# A minibinder against a CdiI immunity protein

The target is a CdiI immunity protein domain-containing protein from Actinomycetes, or possibly one domain of it. Its binding site combines a tyrosine-bearing helix, a polar loop and an acidic edge.

Target sequence: MDMEKIQYLAQAYFHQDYDLEAEEPIQILTEFRDGEPPEVVEELRGAMERVLSSGVCEEELAALWLDRAGACYDPRQDGIEMSVWFRQMIDALV

Starting binder, 83 residues: SLEEFRAKAQRVRKGEFPSPREGVEDFIDALREGYDGRDQMSPEDRDHFKNLARANTRFINHRLPAPEEVFDRLRALLAEVLQ

In silico complex, binder last:
Amino acid sequence: MDMEKIQYLAQAYFHQDYDLEAEEPIQILTEFRDGEPPEVVEELRGAMERVLSSGVCEEELAALWLDRAGACYDPRQDGIEMSVWFRQMIDALV
Amino acid sequence: SLEEFRAKAQRVRKGEFPSPREGVEDFIDALREGYDGRDQMSPEDRDHFKNLARANTRFINHRLPAPEEVFDRLRALLAEVLQ
Repeated sequence: MDMEKIQYLAQAYFHQDYDLEAEEPIQILTEFRDGEPPEVVEELRGAMERVLSSGVCEEELAALWLDRAGACYDPRQDGIEMSVWFRQMIDALV
Repeated sequence: SLEEFRAKAQRVRKGEFPSPREGVEDFIDALREGYDGRDQMSPEDRDHFKNLARANTRFINHRLPAPEEVFDRLRALLAEVLQ
């Protein structure tokens, strides 16, 4: 299922205290890319691409990221649309 | 202390151990030490300790191969911590 790696990112990296360890949320994706095995990074990137390609709306992306995956960072607090945030995460994993 | 737990957990995240099993055991030891010292933590620090314990266990379960009995010990200890 495509959610497993997104859940892993959200729960292990974007936990309740994520902001104590990173200056900007997107830097967490750089840490993920640099620290995780390449196959895990590619699985995550592919899963996020498939989510964006599915055409879900902003509300569904928010529910996926915040509720289903369990991330404690809501990009909308920074004025970032959910689709833009997913694109930023995908691009950070290249 | 919370700071000691954070430091030990971060070493495990960085792969600073002789083998994956020893990495899991190092985390279990750090979690035990932090839990045993919880009465010396402020309520805020206890919350941070629980949050970090949960997040790092998720990381360890995903990244480190180890015998199931070692993971059974981790799960049991985490359950105590989160009660």

The binder's third helix makes most of the starting contacts, running from target Q16 and D17 in the loop, across Y8, A12 and Y13 on the helix, to E36 at the edge.

Each step mutates the current lead, the best design so far, and is judged against it. All structures and all changes in binding are computed, and none has been checked by measurement.

## The polar loop and neighbouring contacts

Step 1 changes R to M at position 13 and N to E at position 51. Binder R13, on helix 1, hydrogen-bonds to the backbone of target A12, and binder N51 to target Q16. Should the pair be adopted, the target is predicted to be held more weakly. The variant cannot be placed reliably. Repulsion between the new glutamate and target D17 is plausible, but either mutation could be responsible.

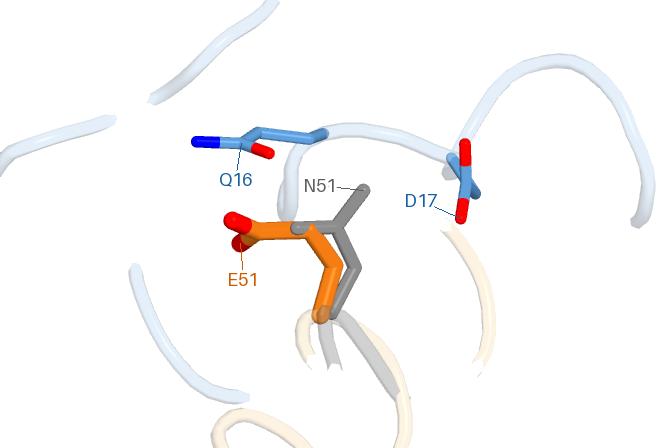
N to E at position 51 is overlaid on the lead's pose near target Q16 and D17, with the old side chain gray, the new one orange and target residues blue. The close-ups each come from a single predicted structure, whose polar contacts are dashed; the discussion ignores those that don't recur across predictions.

Step 2 changes H to N at position 48 and R to T at position 54. Binder H48 hydrogen-bonds to target D17, while binder R54 only grazes target Q16. The forecast is about the same binding, so the lead stays. The asparagine bonds to target Q16, and binder R6 and L52 take up contact with D17, perhaps compensating. Binder H62 loses its hydrogen bond to target K5.

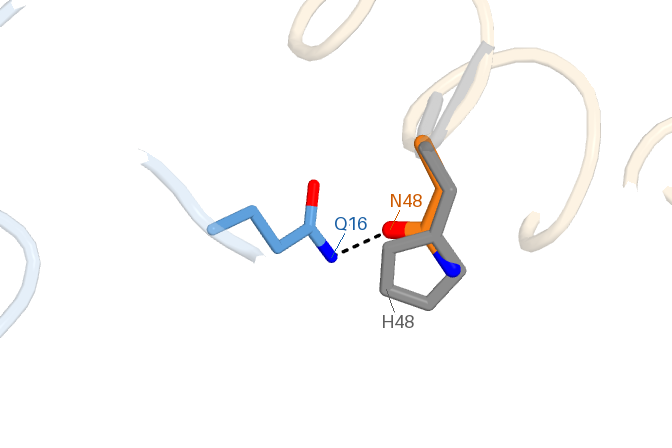
H to N at position 48 is shown near target Q16, with the old binder overlaid on the new pose.

Step 3 changes R to K at position 6 and R to F at position 13. The first arginine brushes target L20, and the second bonds to the backbone of target A12. The pair renders the binder less potent in the prediction. No dependable arrangement emerges, though phenylalanine's side chain cannot donate a hydrogen bond and lacks the positive charge that may suit this acidic target.

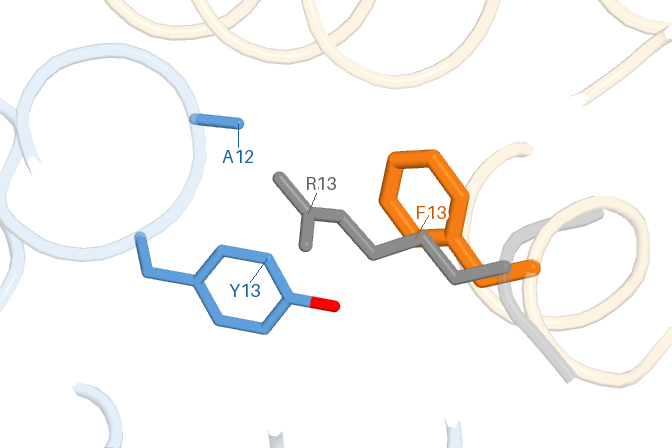
R to F at position 13 is overlaid on the lead's pose beside target A12 and Y13.

Step 4 changes N to T at position 51 and H to E at position 62. Binder N51 bonds to target Q16; binder H62 bonds to target K5 and rests against Y8 and V40. Should these be adopted, a weaker hold is expected. The new contacts are uncertain. Since step 2 shed the K5 bond without evident cost, the histidine ring's fit may matter more than that bond.

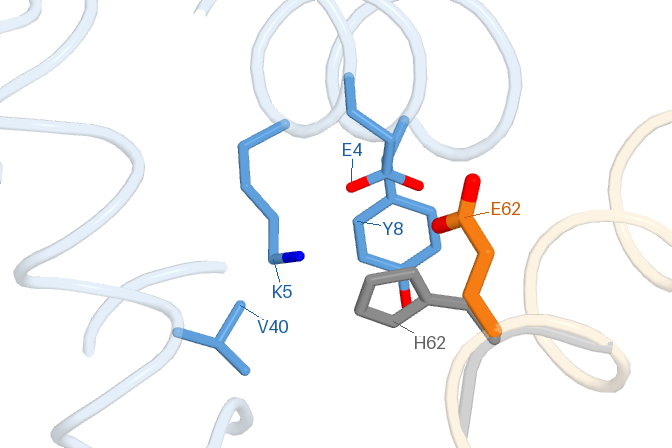
H to E at position 62 is overlaid on the lead's pose among target E4, K5, Y8 and V40.

Step 5 changes R to N at position 58 and R to E at position 63. Binder R58 lies across target Y8, Q11 and A12, hydrogen-bonding to Q11. Binder R63 forms a salt bridge with target E36, bonds to the G35 backbone and touches P37. The computed verdict is worse binding. There is no trustworthy structure, but an acid facing E36 would probably turn attraction into repulsion.

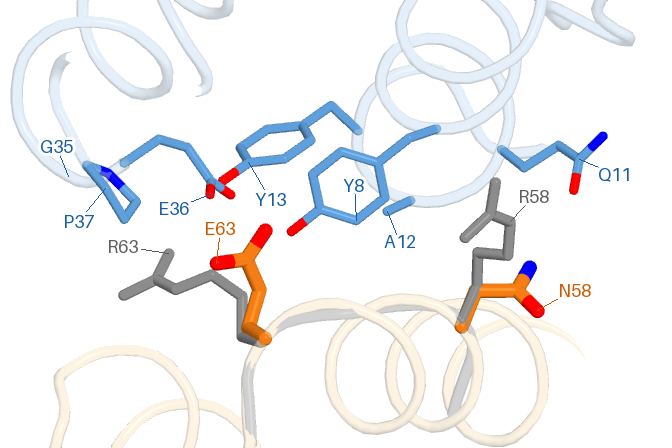
R to N at position 58 and R to E at position 63 are overlaid on the lead's pose near target Y8, Q11 and E36.

Step 6 changes H to S at position 48 and R to E at position 54, again replacing a partner of target D17 and a faint contact with Q16. This leaves the binder's predicted potency about the same, and the starting design remains the current lead. The serine only skims Q16. As in step 2, binder R6 and L52 engage D17 and the bond to target K5 disappears, suggesting that the loop can be held in more than one way.

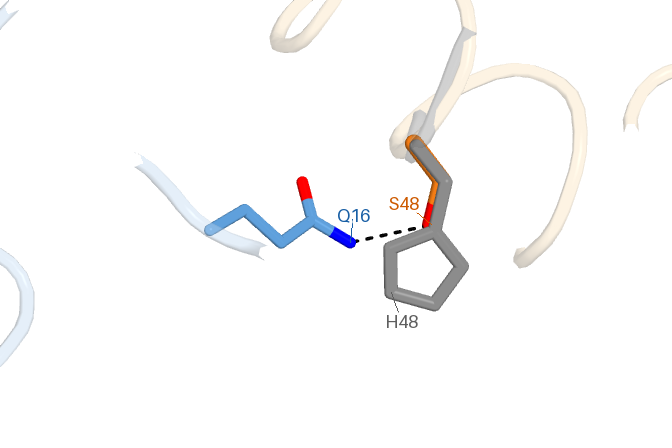
H to S at position 48 is shown near target Q16, with the old binder overlaid on the new pose.

## The tyrosine-bearing helix and the acidic edge

Step 7 changes Q to K at position 10 and R to I at position 58. Binder Q10 has no lasting target contact, while binder R58 covers target Y8, Q11 and A12. Should both be adopted, the target is predicted to be held far more tightly, and this variant becomes the current lead. Isoleucine sits against Q11 and A12, giving up the hydrogen bond. A compact nonpolar side chain may cover this patch at less cost than a flexible, charged one. The lysine finds no steady partner but could add long-range attraction, so the credit cannot be divided.

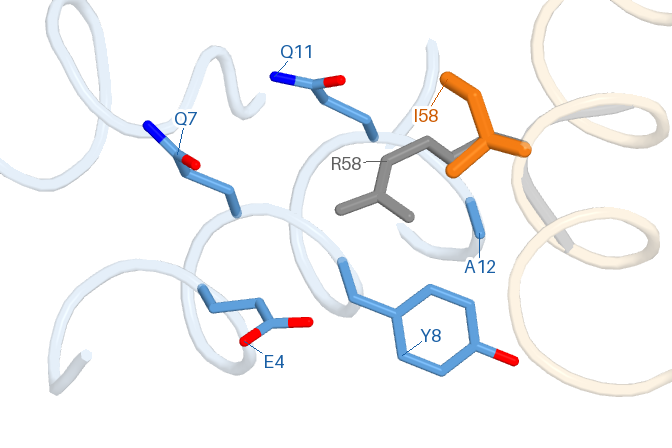
R to I at position 58 is shown against target Y8, Q11 and A12.

Step 8 changes F to Y at position 59 and R to E at position 63. Binder F59 lightly touches target Y8, A12, Y13 and E36, and binder R63 grips target G35, E36 and P37. The forecast is far worse binding. Tyrosine keeps the same faint contacts, whereas glutamate loses the salt bridge and backbone bond and sits close to E36. That meeting of like charges is the likeliest cause, although the tyrosine may contribute.

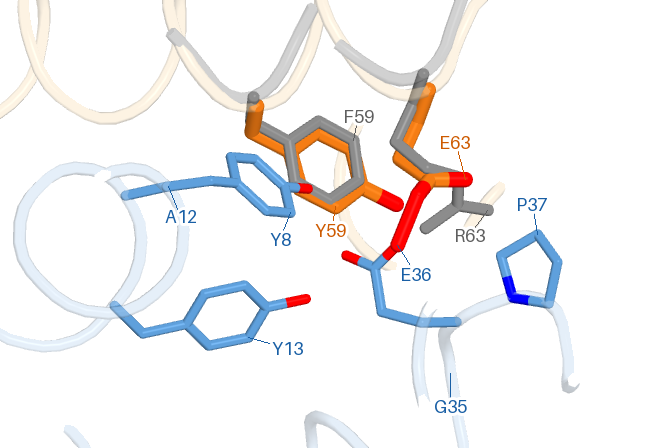
F to Y at position 59 and R to E at position 63 are shown near target Y13, G35, E36 and P37.

Step 9 changes I to S at position 58 and F to V at position 59. The isoleucine rests on target Q11 and A12, and the phenylalanine brushes target Y13 and its surroundings. The pair renders the binder far less potent in the prediction. Serine only grazes target Y8 and A12, though valine reaches Y13. Binder R13 trades its A12 bond for a salt bridge with target E31, and binder R63 leaves target P37. Shrinking both side chains probably leaves the helix poorly covered.

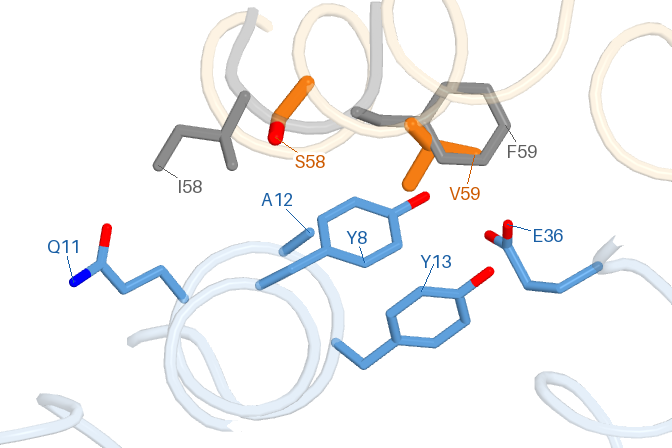
I to S at position 58 and F to V at position 59 are shown facing target Y8, Q11, A12 and Y13.

Step 10 changes R to M at position 13 and F to Y at position 59. The arginine bonds to the backbone of target A12, while the phenylalanine lightly meets A12 and nearby residues. Should these be adopted, a far weaker hold is expected. Methionine finds no stable contact and tyrosine adds none. Binder N51 also loses a bond to target D17, and binder H62 no longer leans on target K5. Losing arginine's reach and charge is a plausible cause.

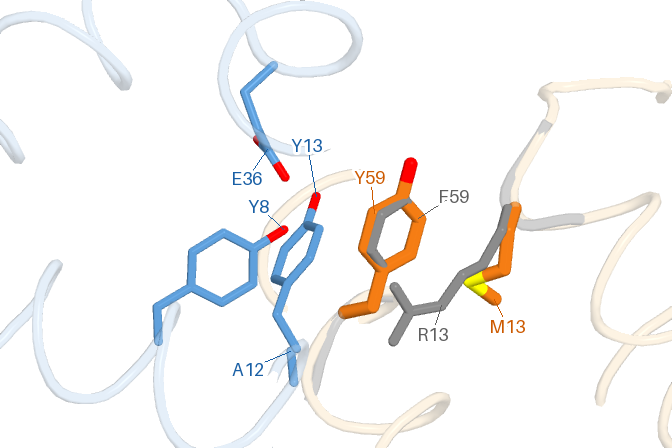
R to M at position 13 and F to Y at position 59 are shown with target Y8, A12, Y13 and E36.

Step 11 changes R to I at position 13 and H to L at position 62. The arginine bonds to target A12, and the histidine meets target K5, Y8 and V40. The computed verdict is far worse binding. No reliable complex is found, so it is only an inference that purely nonpolar side chains suit one or both positions poorly.

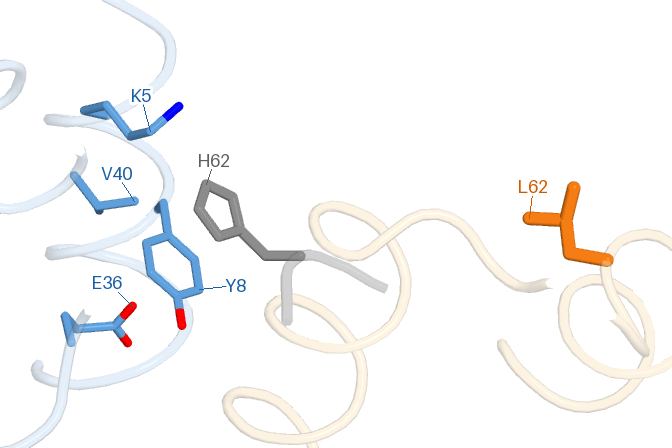
H to L at position 62 is overlaid on the lead's pose near target K5, Y8, E36 and V40.

Step 12 changes I to Q at position 58 and H to E at position 62. The isoleucine covers target Q11 and A12, and the histidine target K5, Y8 and V40. The mutations render the binder far less potent in the prediction. Its placement is unresolved, but flexible polar side chains may cover this surface less well than a branched hydrocarbon and a ring.

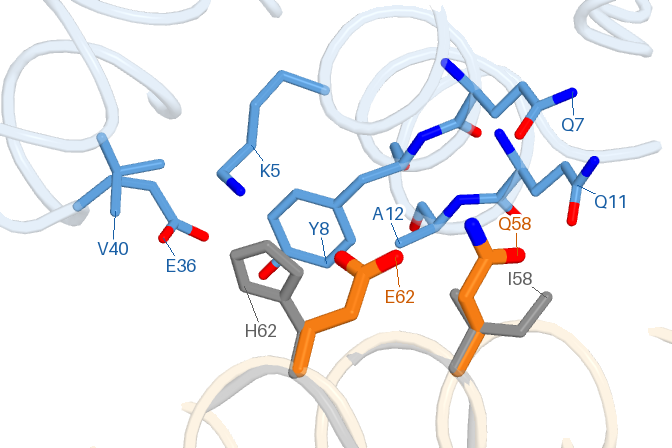
I to Q at position 58 and H to E at position 62 are overlaid on the lead's pose near target K5, Y8, Q11 and A12.

Step 13 changes I to N at position 58 and H to I at position 62, replacing the same contacts around target A12 and Y8. Should the pair be adopted, the target is predicted to be held far more weakly. Again the geometry is uncertain. Isoleucine one helical turn along apparently does not make up for what is removed, suggesting that location and shape matter as well as hydrophobicity.

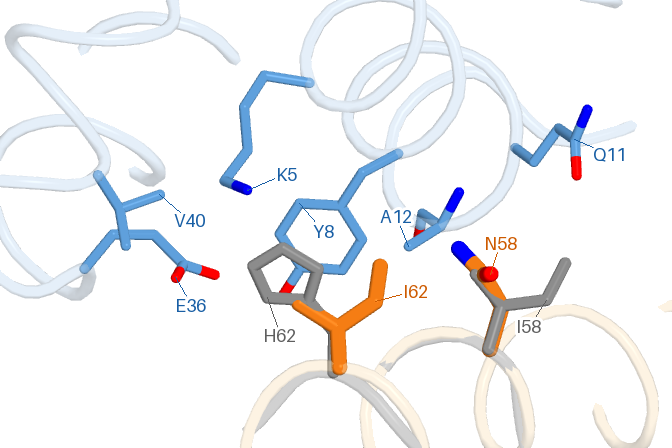
I to N at position 58 and H to I at position 62 are overlaid on the lead's pose near target Y8, Q11, A12 and V40.

## The periphery, the loop and the helix face

Step 14 changes A to S at position 30 and G to A at position 34, both on binder helix 2 and without steady target contact. The forecast is better binding, making this the current lead. Neither new residue engages the target, so contacts do not explain the gain. Alanine favors helices more than glycine does and might steady the fold.

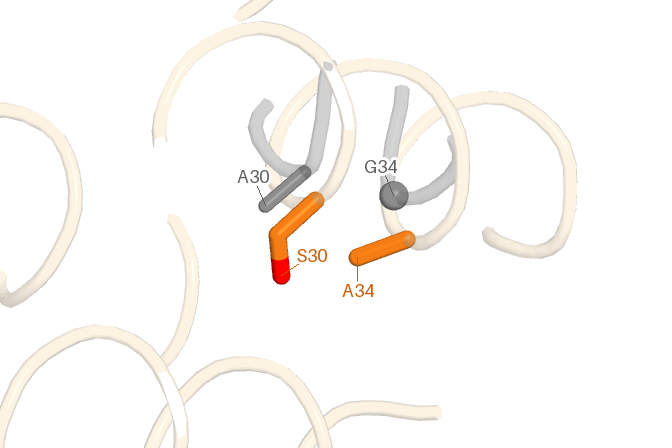
A to S at position 30 and G to A at position 34 are shown with no target residue close enough to draw.

Step 15 changes N to S at position 51 and R to E at position 73. Binder N51 here hydrogen-bonds to target Q16 and D17, while binder R73, on helix 4, has no regular target partner. The pair renders the binder more potent in the prediction and is carried forward. Serine bonds to the Q16 backbone. Binder R6 gains a salt bridge with D17 and contact with target L20, and binder H48 shifts its packing from D17 to Q16, while packing against target K5 and P37 is lost. The small serine may let the loop settle differently, though the glutamate could help without touching the target.

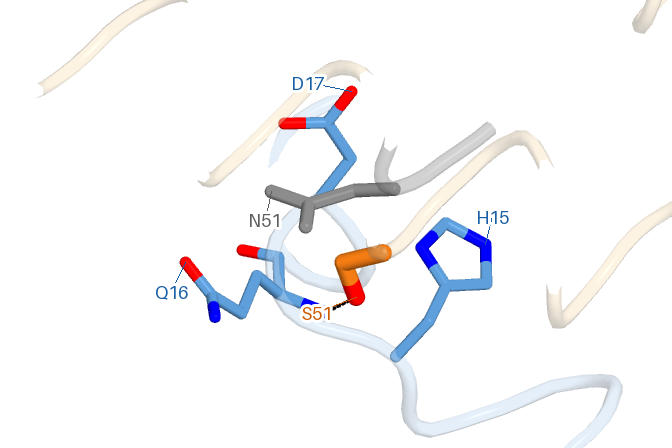
N to S at position 51 is shown beside target H15, Q16 and D17.

Step 16 changes R to L at position 38, on helix 2, and P to E at position 65, in a binder loop. Neither original residue keeps contact with the target. Should these be adopted, a weaker hold is expected. The replacements make no steady contact either, and binder H48 and L52 actually gain contact with target D17, so the interface does not explain the loss. Removing proline might loosen the binder's loop.

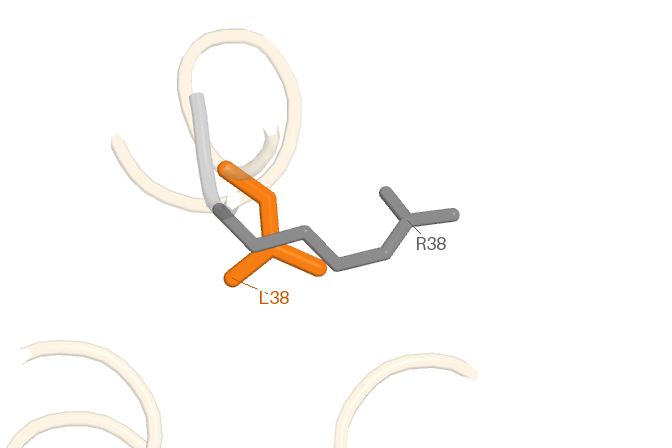
R to L at position 38 is shown with no target residue close enough to draw.

Step 17 changes R to Y at position 13 and I to V at position 58. The arginine bonds to the backbone of target A12, and the isoleucine now covers target Y8, Q11 and A12. The computed verdict is far worse binding. Yet tyrosine keeps the backbone bond and rests on target A12 and Y13, valine meets the same residues as isoleucine, and binder K10 gains a salt bridge with target E21. These contacts do not account for the loss; arginine's charge or isoleucine's extra bulk may matter.

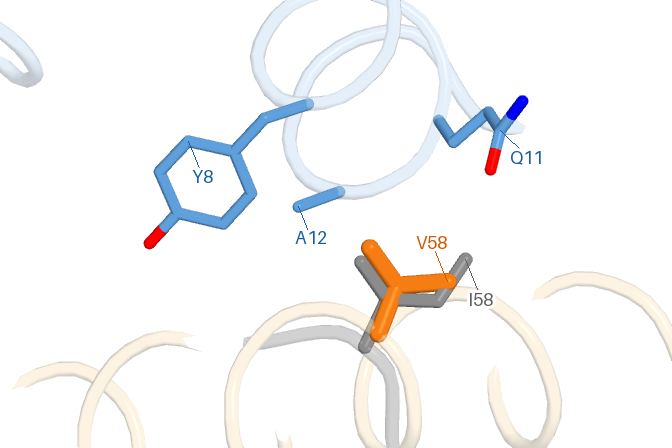
I to V at position 58 is shown against target Y8, Q11 and A12.

## The whole interface

The best design is the lead from step 15, predicted to bind far better than the start. It carries K10 and I58 from step 7, S30 and A34 from step 14, and S51 and E73 from step 15.

Final sequence: SLEEFRAKAKRVRKGEFPSPREGVEDFIDSLREAYDGRDQMSPEDRDHFKSLARANTIFINHRLPAPEEVFDELRALLAEVLQ

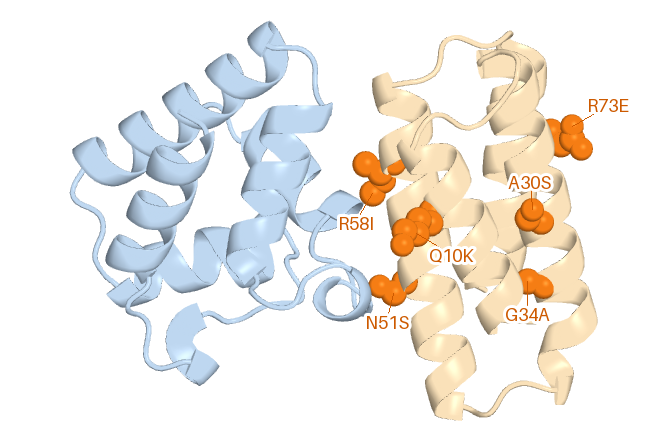
The final complex is shown with the target pale blue, the binder pale orange and side chains that differ from the start as orange spheres.

Because every step pairs mutations, preferences at single positions remain inferences. Against the target helix, the predictions favor a nonpolar patch of binder A55, I58 and F59, flanked by a histidine at 62 resting on target Y8. They favor arginine at 13 for the backbone of target A12, and at 63 for target G35 and E36. At the loop, they favor a small hydrogen-bonding serine at 51 for target Q16, with binder R6 pairing with target D17, while positions 48 and 54 tolerate the polar replacements tried. They argue against an acid facing E36, against replacing binder R13 or H62, and against swapping I58 for a smaller or polar side chain.